# Minibinder design against an Oscillospiraceae recombinase

A tryptophan, with its broad indole ring, is the most distinctive residue of this site, which is mostly helical and mixes nonpolar side chains with charged ones. The target is a resolvase/invertase-type recombinase catalytic domain-containing protein from Oscillospiraceae, and the binder is a 74-residue minibinder. All structures and outcomes here are computed, and none has been checked by experiment.

Target sequence: MMNRQSNKITALYCRVGGSCGDMDGLIRRNQMERLAGYAAGHGLQNSEFFCDWGIPGSTPERPEYQRMLREIEAGNVSDLIVVSINRLWREWEAGYEFFCSVLPNHDVTLHILQENSISTPQDLKDAAARYEELLALFQLESQRGGRK

Starting binder: LERILEKMIDFLKDEIKFFRGQGEPMAKKLIKELLEMGVVNSKEAEELLKELVKAVKEMEKELEEEEEYDDDDQ

Each candidate makes a few replacements in the baseline, the best design up to that point.

## 1. L30M and K32R

In the binder's second helix, Leu30 rests against the target's Tyr131, Leu134 and Phe138, while Lys32 only grazes the target's Glu93. With L30M and K32R, the binder is predicted to bind less avidly than the baseline.

No reliable complex is modelled. Flexible methionine may fill this nonpolar patch less neatly than branched leucine, though the arginine could also be responsible.

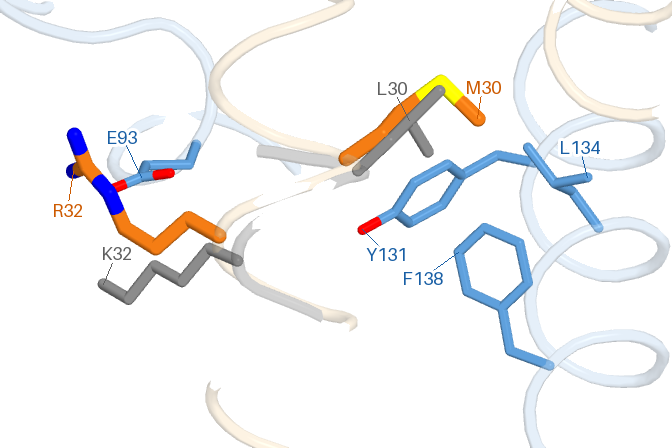
L30M and K32R overlaid on the earlier pose near target Glu93, Tyr131, Leu134 and Phe138, with old side chains gray, new ones orange and target residues blue. Only one of the repeated predictions is pictured each time, with dashes for its possible hydrogen bonds; the text goes by what most predictions agree on, which may be fewer bonds.

## 2. F18I and K29N

The binder's Phe18, in the first helix, leans on the target's Asp123, and Lys29, in the second, lies against target Trp92 and Glu93. The binder with F18I and K29N is predicted to outbind the baseline and takes its place.

Asn29 keeps both neighbors and adds a hydrogen bond to target Tyr131, plausibly because its short amide ends at the right distance. Ile18 lightly brushes target residues including Ser119 and Leu124, and binder Phe19 now reaches target Cys100. Either replacement could account for the gain.

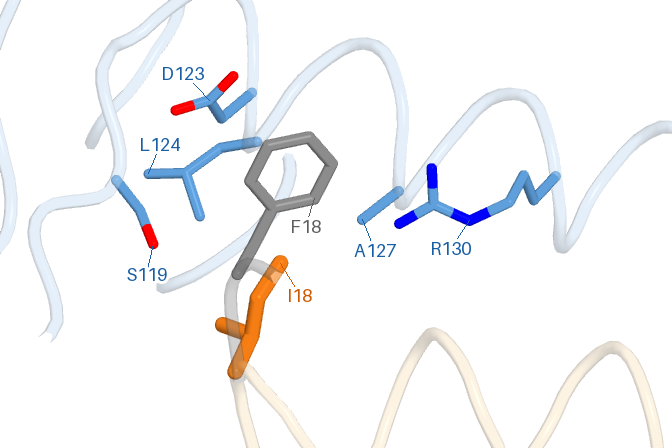
F18I beside target Ser119, Asp123, Leu124, Ala127 and Arg130.

## 3. E15F, Q22S and L34F

Binder Glu15, in the first helix, touches target Ala127 and forms a salt bridge with Arg130. In the second helix, Gln22 hydrogen-bonds to the target backbone at Arg90 and Trp92, and Leu34 meets target Phe138. With E15F, Q22S and L34F, the binder likely ranks far below the baseline.

The pose becomes uncertain. Serine is probably too short for glutamine's hydrogen bonds, and either new ring could crowd the interface.

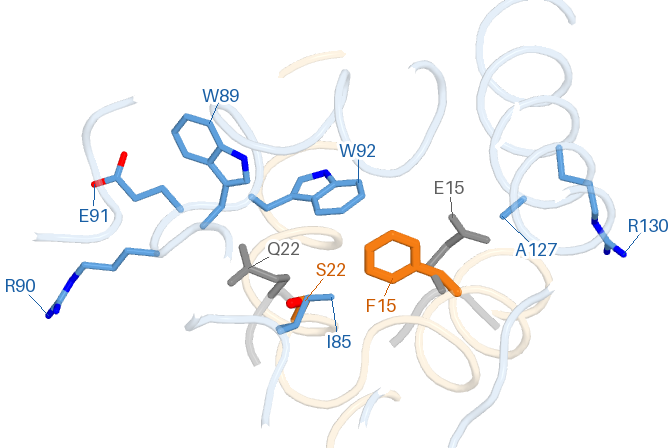
Q22S and E15F near target Arg90, Trp92, Ala127 and Arg130.

## 4. F19Y, P25A and Q74S

The binder's loop residue Phe19 nestles among target Ile85, Trp92, Phe99 and Cys100. Pro25, early in the second helix, skims target Trp92, and terminal Gln74 hydrogen-bonds through its backbone to target Arg90. With F19Y, P25A and Q74S, the binder is expected to bind much less avidly.

No dependable pose emerges, and the earlier contacts do not reveal which of these modest changes matters.

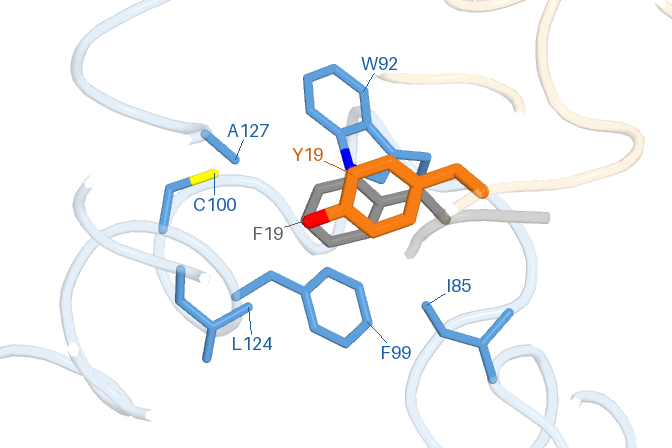
F19Y among target Ile85, Trp92, Phe99 and Cys100.

## 5. F11T and E33M

Phe11, in the binder's first helix, covers target Arg130, Tyr131 and Leu134. Glu33, in the second, lies along target Leu135 and Phe138. The binder with F11T and E33M is expected to underperform the baseline by a wide margin.

Its placement is unresolved. Losing the ring may leave a gap that nothing else in this candidate fills.

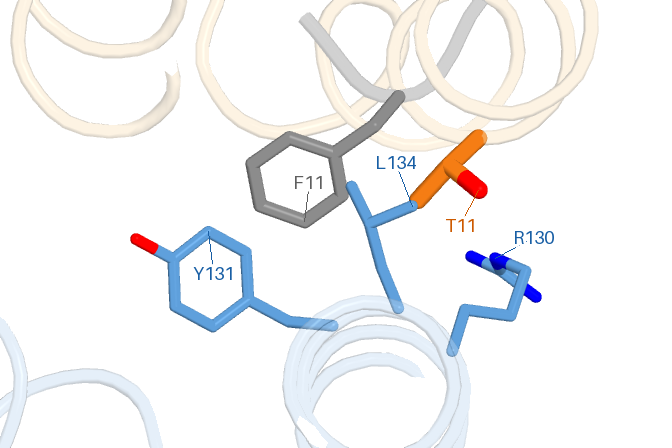
F11T facing target Arg130, Tyr131 and Leu134.

## 6. F11T, E15M and F19Y

Binder Phe11 lies over target Arg130, Tyr131 and Leu134, Glu15 pairs with target Arg130, and Phe19 occupies the pocket by target Trp92 and Phe99. With F11T, E15M and F19Y, the binder likely ranks above the baseline, and all three carry forward.

Thr11 retains Arg130 and Leu134 but lets go of Tyr131. Met15 gives up the salt bridge to lie against target Trp92, Ala127 and Tyr131, while Tyr19 adds a hydrogen bond to the target's Phe99 backbone. Binder Met26 also reaches Tyr131.

F11T and F19Y each appeared in a poorly ranked candidate, so context seems to matter. One reading is that threonine frees space that the nonpolar methionine then uses.

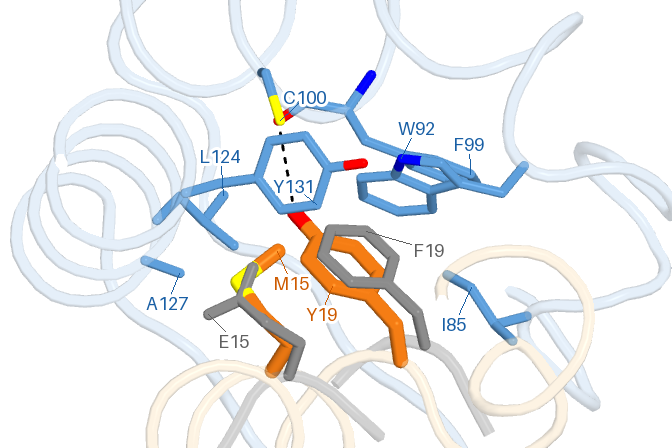
F19Y and E15M near target Ile85, Trp92, Phe99, Ala127 and Tyr131.

## 7. Y19F and Q22S

Binder Tyr19 hydrogen-bonds to the target's Phe99 backbone, and Gln22 to target Asn86 and the backbone of Trp89, Arg90 and Trp92. With Y19F and Q22S, the binder is predicted to bind far less avidly.

No credible pose remains. Phenylalanine served in earlier baselines, whereas Ser22 again accompanies a large drop, so the lost glutamine is the stronger suspect.

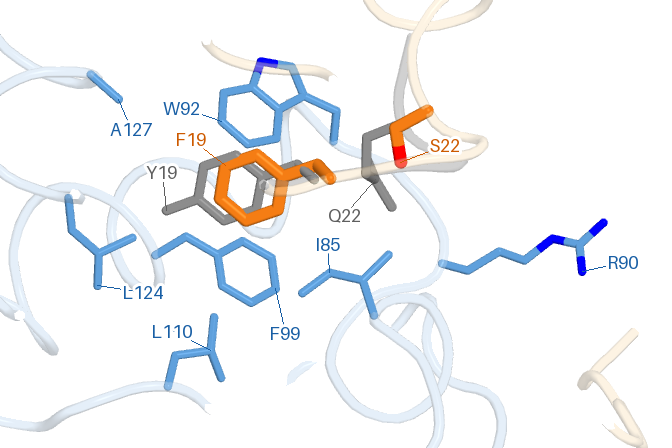
Y19F and Q22S near target Ile85, Arg90, Trp92 and Phe99.

## 8. I4R, Q22K and P25D

Ile4, early in the binder's first helix, grazes target Phe138 and Glu141. Gln22 bonds to the target backbone around Trp92, and Pro25 rests on that residue. The binder with I4R, Q22K and P25D is predicted to fall well short of the baseline.

The complex is poorly defined. Lysine cannot both donate and accept hydrogen bonds as glutamine does, and aspartate may be unwelcome against the indole.

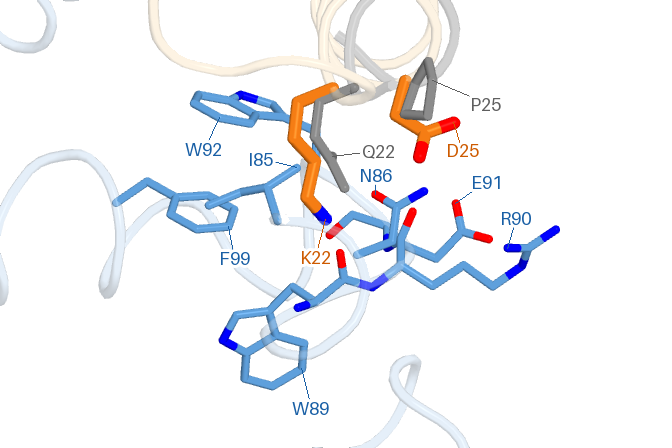
Q22K and P25D overlaid on the earlier pose near target Asn86, Trp89, Arg90 and Trp92.

## 9. Y19R and N29K

The binder's Tyr19 sits among target Ile85, Trp92 and Phe99, and Asn29 touches target Trp92 while hydrogen-bonding to Tyr131. With Y19R and N29K, the binder likely ranks far below the baseline.

The model finds no convincing pose. Burying arginine in a nonpolar pocket is probably costly, and lysine may overshoot Tyr131.

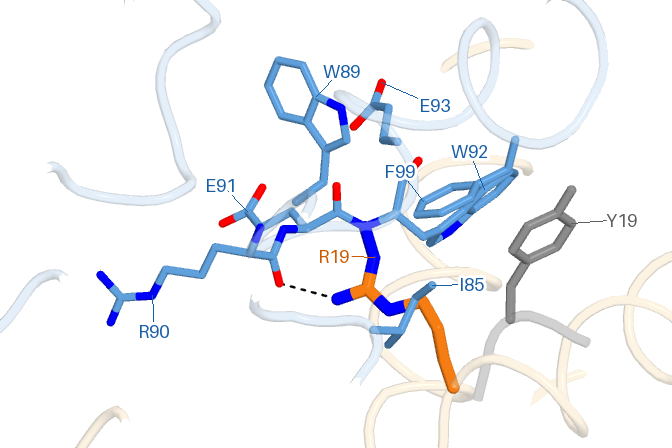
Y19R near target Ile85, Trp92, Glu93 and Phe99.

## 10. I18V and E44S

Binder Ile18 contacts target Leu124, and Glu44, in the third helix, forms a salt bridge with target Arg147. With I18V and E44S, the binder is computed to bind much less avidly.

Its position on the target is unclear. Valine has less reach and serine removes a charge pair, but neither obviously explains so large a loss.

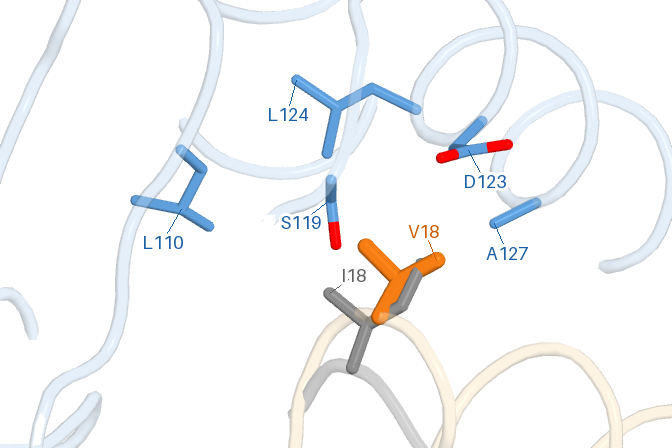
I18V beside target Leu110, Ser119, Leu124 and Ala127.

## 11. N29K and D70N

Binder Asn29 hydrogen-bonds to target Tyr131, and Asp70, in the acidic tail, pairs with target Arg90. The binder with N29K and D70N is computed to underperform the baseline severely.

Lys29 lies against target Tyr96 instead, and Asn70 makes no lasting contact. Binder Gln22 also loses its bond to target Asn86, and Asp71 its salt bridge to target Arg87. The result fits a preference for asparagine at 29, although the tail changes too.

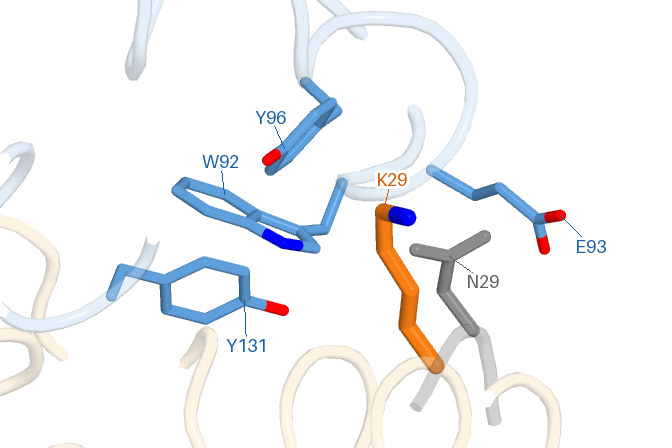
N29K near target Trp92, Glu93, Tyr96 and Tyr131.

## 12. N29Q, L34F and E68Q

The binder's Asn29 bonds to target Tyr131, Leu34 meets target Phe138, and Glu68, in the tail, touches target Val83 and pairs with Arg34. With N29Q, L34F and E68Q, the binder likely ranks far beneath the baseline.

No trustworthy pose results. Glutamine at 29 may carry the amide too far, and phenylalanine may be too bulky beside Phe138.

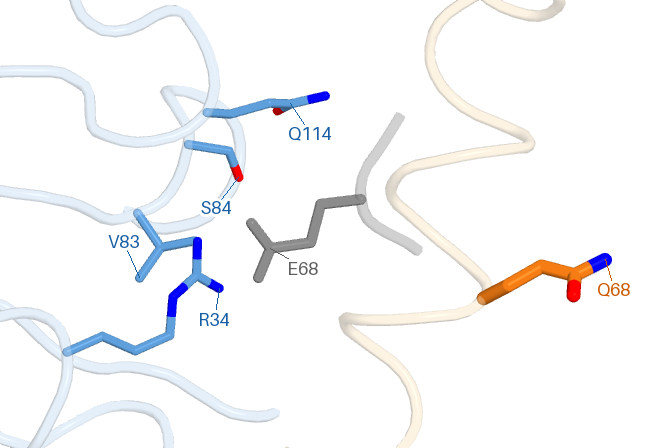
E68Q overlaid on the earlier pose near target Arg34, Val83, Ser84 and Gln114.

## 13. P25G and E51I

Binder Pro25 rests on target Trp92, while Glu51, in the third helix, has no regular partner on the target. With P25G and E51I, the binder is predicted to bind more avidly, and this candidate becomes the baseline.

Gly25 only skims Trp92, and Ile51 stays off the interface. Binder Ile4, Gln22 and Glu33 gain contact with target Phe138, Ile85 and Leu135, respectively. Gln22 loses its bond to target Asn86, and binder Asp70 and Asp72 release target Arg90. Glycine may let the helix settle differently, though Ile51 could act through the binder's fold.

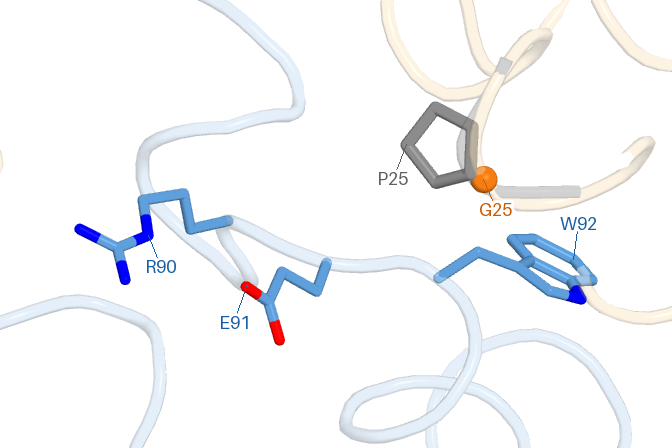
P25G beside target Arg90, Glu91 and Trp92.

## 14. V39N, Y69W and D73Q

The binder's loop residue Val39 touches target Glu141 and Ser142. In the tail, Tyr69 brushes target Asn30 and Arg34, and Asp73 pairs with target Arg15. The binder with V39N, Y69W and D73Q is predicted to roughly match the baseline, which stays.

Asn39 hydrogen-bonds to the target's Phe138 backbone, Trp69 finds target Cys20, and Gln73 loses the salt bridge. These peripheral gains and losses may cancel, or simply matter little.

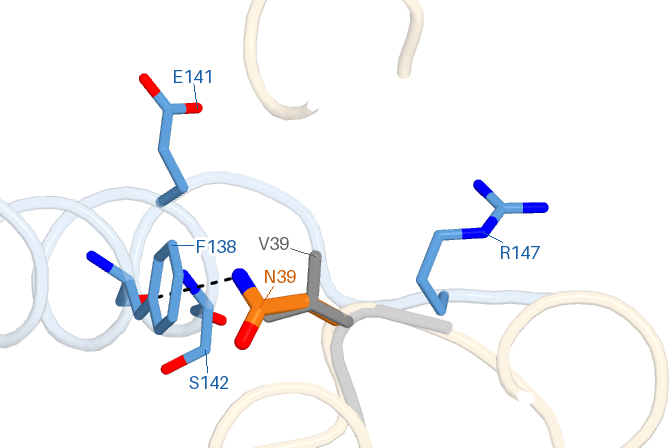
V39N near target Phe138, Glu141, Ser142 and Arg147.

## 15. I18K and N29R

Binder Ile18 lies against target Ser119 and Leu124, and Asn29 bonds to target Tyr131. With I18K and N29R, the binder likely ranks far below the baseline.

The pose cannot be settled. Long, charged side chains plausibly suit neither the nonpolar contact with Leu124 nor the close approach to Tyr131.

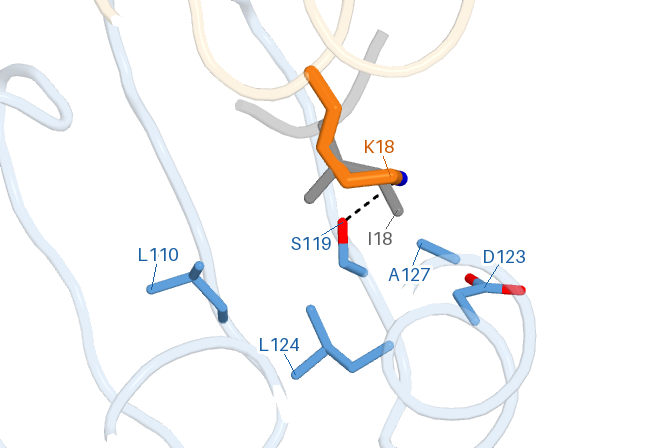
I18K beside target Leu110, Ser119, Leu124 and Ala127.

## 16. M8V, I18R and Q74Y

Met8, in the binder's first helix, touches target Leu134 and Phe138. Ile18 meets target Ser119 and Leu124, and Gln74 has no persistent contact. With M8V, I18R and Q74Y, the binder is expected to bind far less avidly.

Val8 keeps its partners, Arg18 hydrogen-bonds to Ser119 but leaves Leu124, and Tyr74 forms backbone hydrogen bonds with target Gly17 and Gly18. Binder Tyr19 and Arg20 lose their bonds to target Phe99 and Glu115, suggesting that arginine unsettles the adjoining loop.

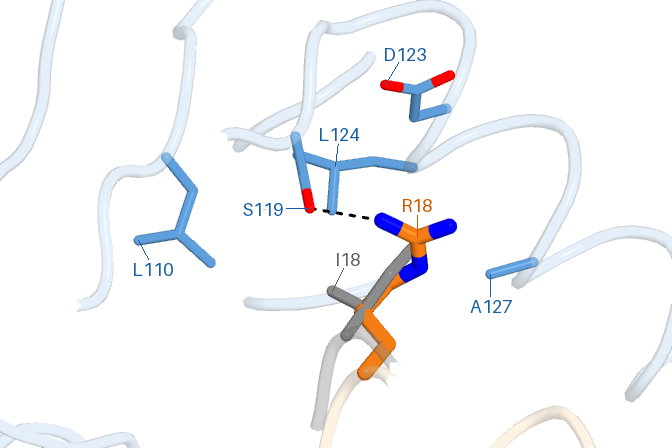
I18R beside target Leu110, Ser119, Leu124 and Ala127.

## 17. E33M and K50N

Binder Glu33 lies along target Leu135 and Phe138, and Lys50, in the third helix, makes no consistent target contact. The binder with E33M and K50N is expected to bind about as well as the baseline, which is retained.

Met33 keeps both partners and Asn50 gains none. Position 33 may need little more than a long side chain, which hints that F11T contributed to the drop in candidate 5.

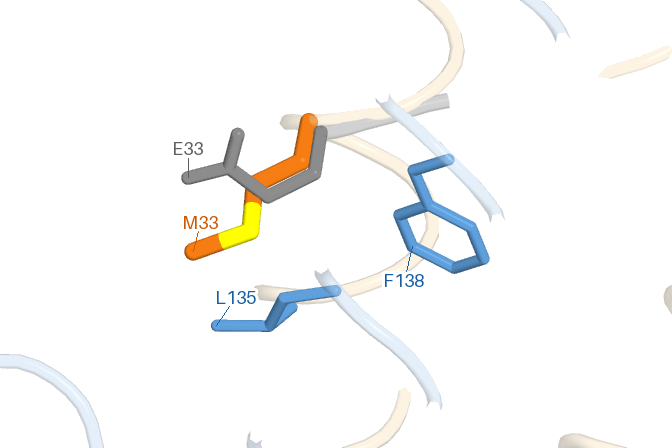
E33M against target Leu135 and Phe138.

## 18. E66Q and E68D

In the binder's tail, Glu66 grazes target Gln114 and Glu68 pairs with target Arg34. With E66Q and E68D, the binder likely ranks alongside the baseline, and neither replacement is kept.

Neither new residue holds a target contact. The salt bridge seems dispensable, perhaps because exposed charges gain little by pairing in water.

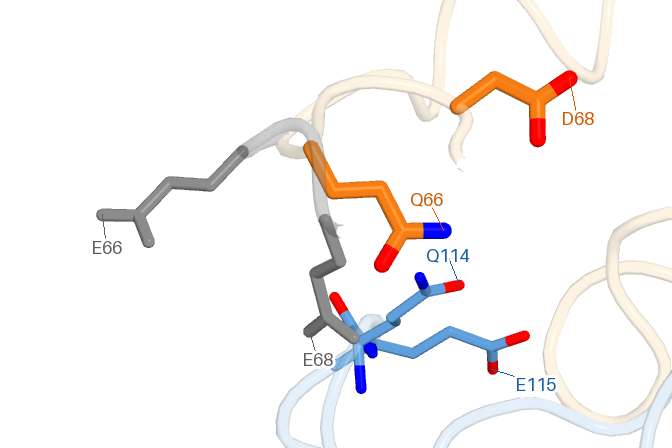
E68D and E66Q near target Gln114 and Glu115, with the old binder overlaid on the new pose.

## 19. R20N and L34D

The binder's loop residue Arg20 lies against target Glu115 and hydrogen-bonds to it through the backbone, while Leu34 meets target Phe138. With R20N and L34D, the binder is predicted to bind much less avidly.

No reliable pose is found. Aspartate puts a charge against an aromatic ring and is a poor helix former, making it the likelier cause.

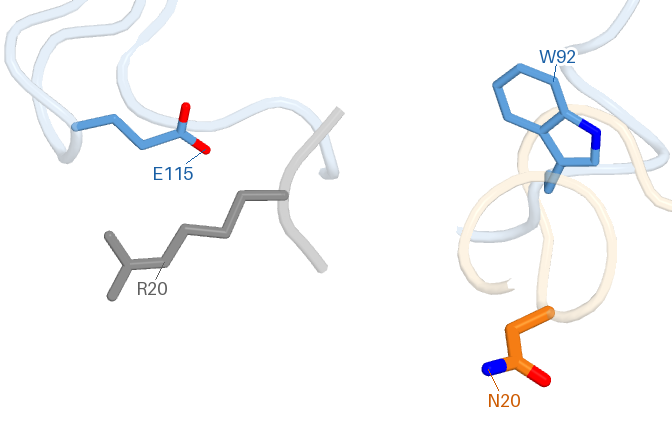
R20N overlaid on the earlier pose near target Trp92 and Glu115.

## The best design

Candidate 13 is best overall, carrying F11T, E15M, F18I, F19Y, P25G, K29N and E51I. It is predicted to bind far better than the starting design, with a confidently modelled interface.

Final binder: LERILEKMIDTLKDMIKIYRGQGEGMAKNLIKELLEMGVVNSKEAEELLKILVKAVKEMEKELEEEEEYDDDDQ

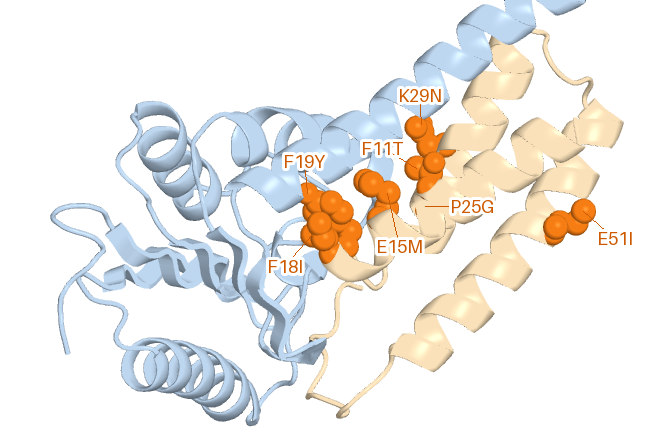
The final complex, with the target pale blue, the binder pale orange and side chains that differ from the start as orange spheres.

## What this target wants

The predictions favor nonpolar cover on two adjoining target surfaces. Around Trp92 and Tyr131, this comes from binder Met15, Met26 and an aromatic ring at 19, with Ile18 reaching target Leu124. Along target Leu134 and Phe138, it comes from binder Ile4, Met8, Leu30, Leu34 and Met37.

They also favor polar groups of the right length: binder Gln22 for the target backbone at Trp89 and Trp92, Asn29 for target Tyr131, and the Tyr19 hydroxyl for the target's Phe99 backbone. Thr11 and Tyr19 are favored together with Met15, and Gly25 together with Ile51. Binder positions 33 and 39 and parts of the tail appear more tolerant.

The predictions argue against charges at binder positions 18, 19, 25 and 34, serine or lysine at 22, longer side chains at 29, and phenylalanine at 34. Every candidate combines replacements, so each of these preferences remains an inference.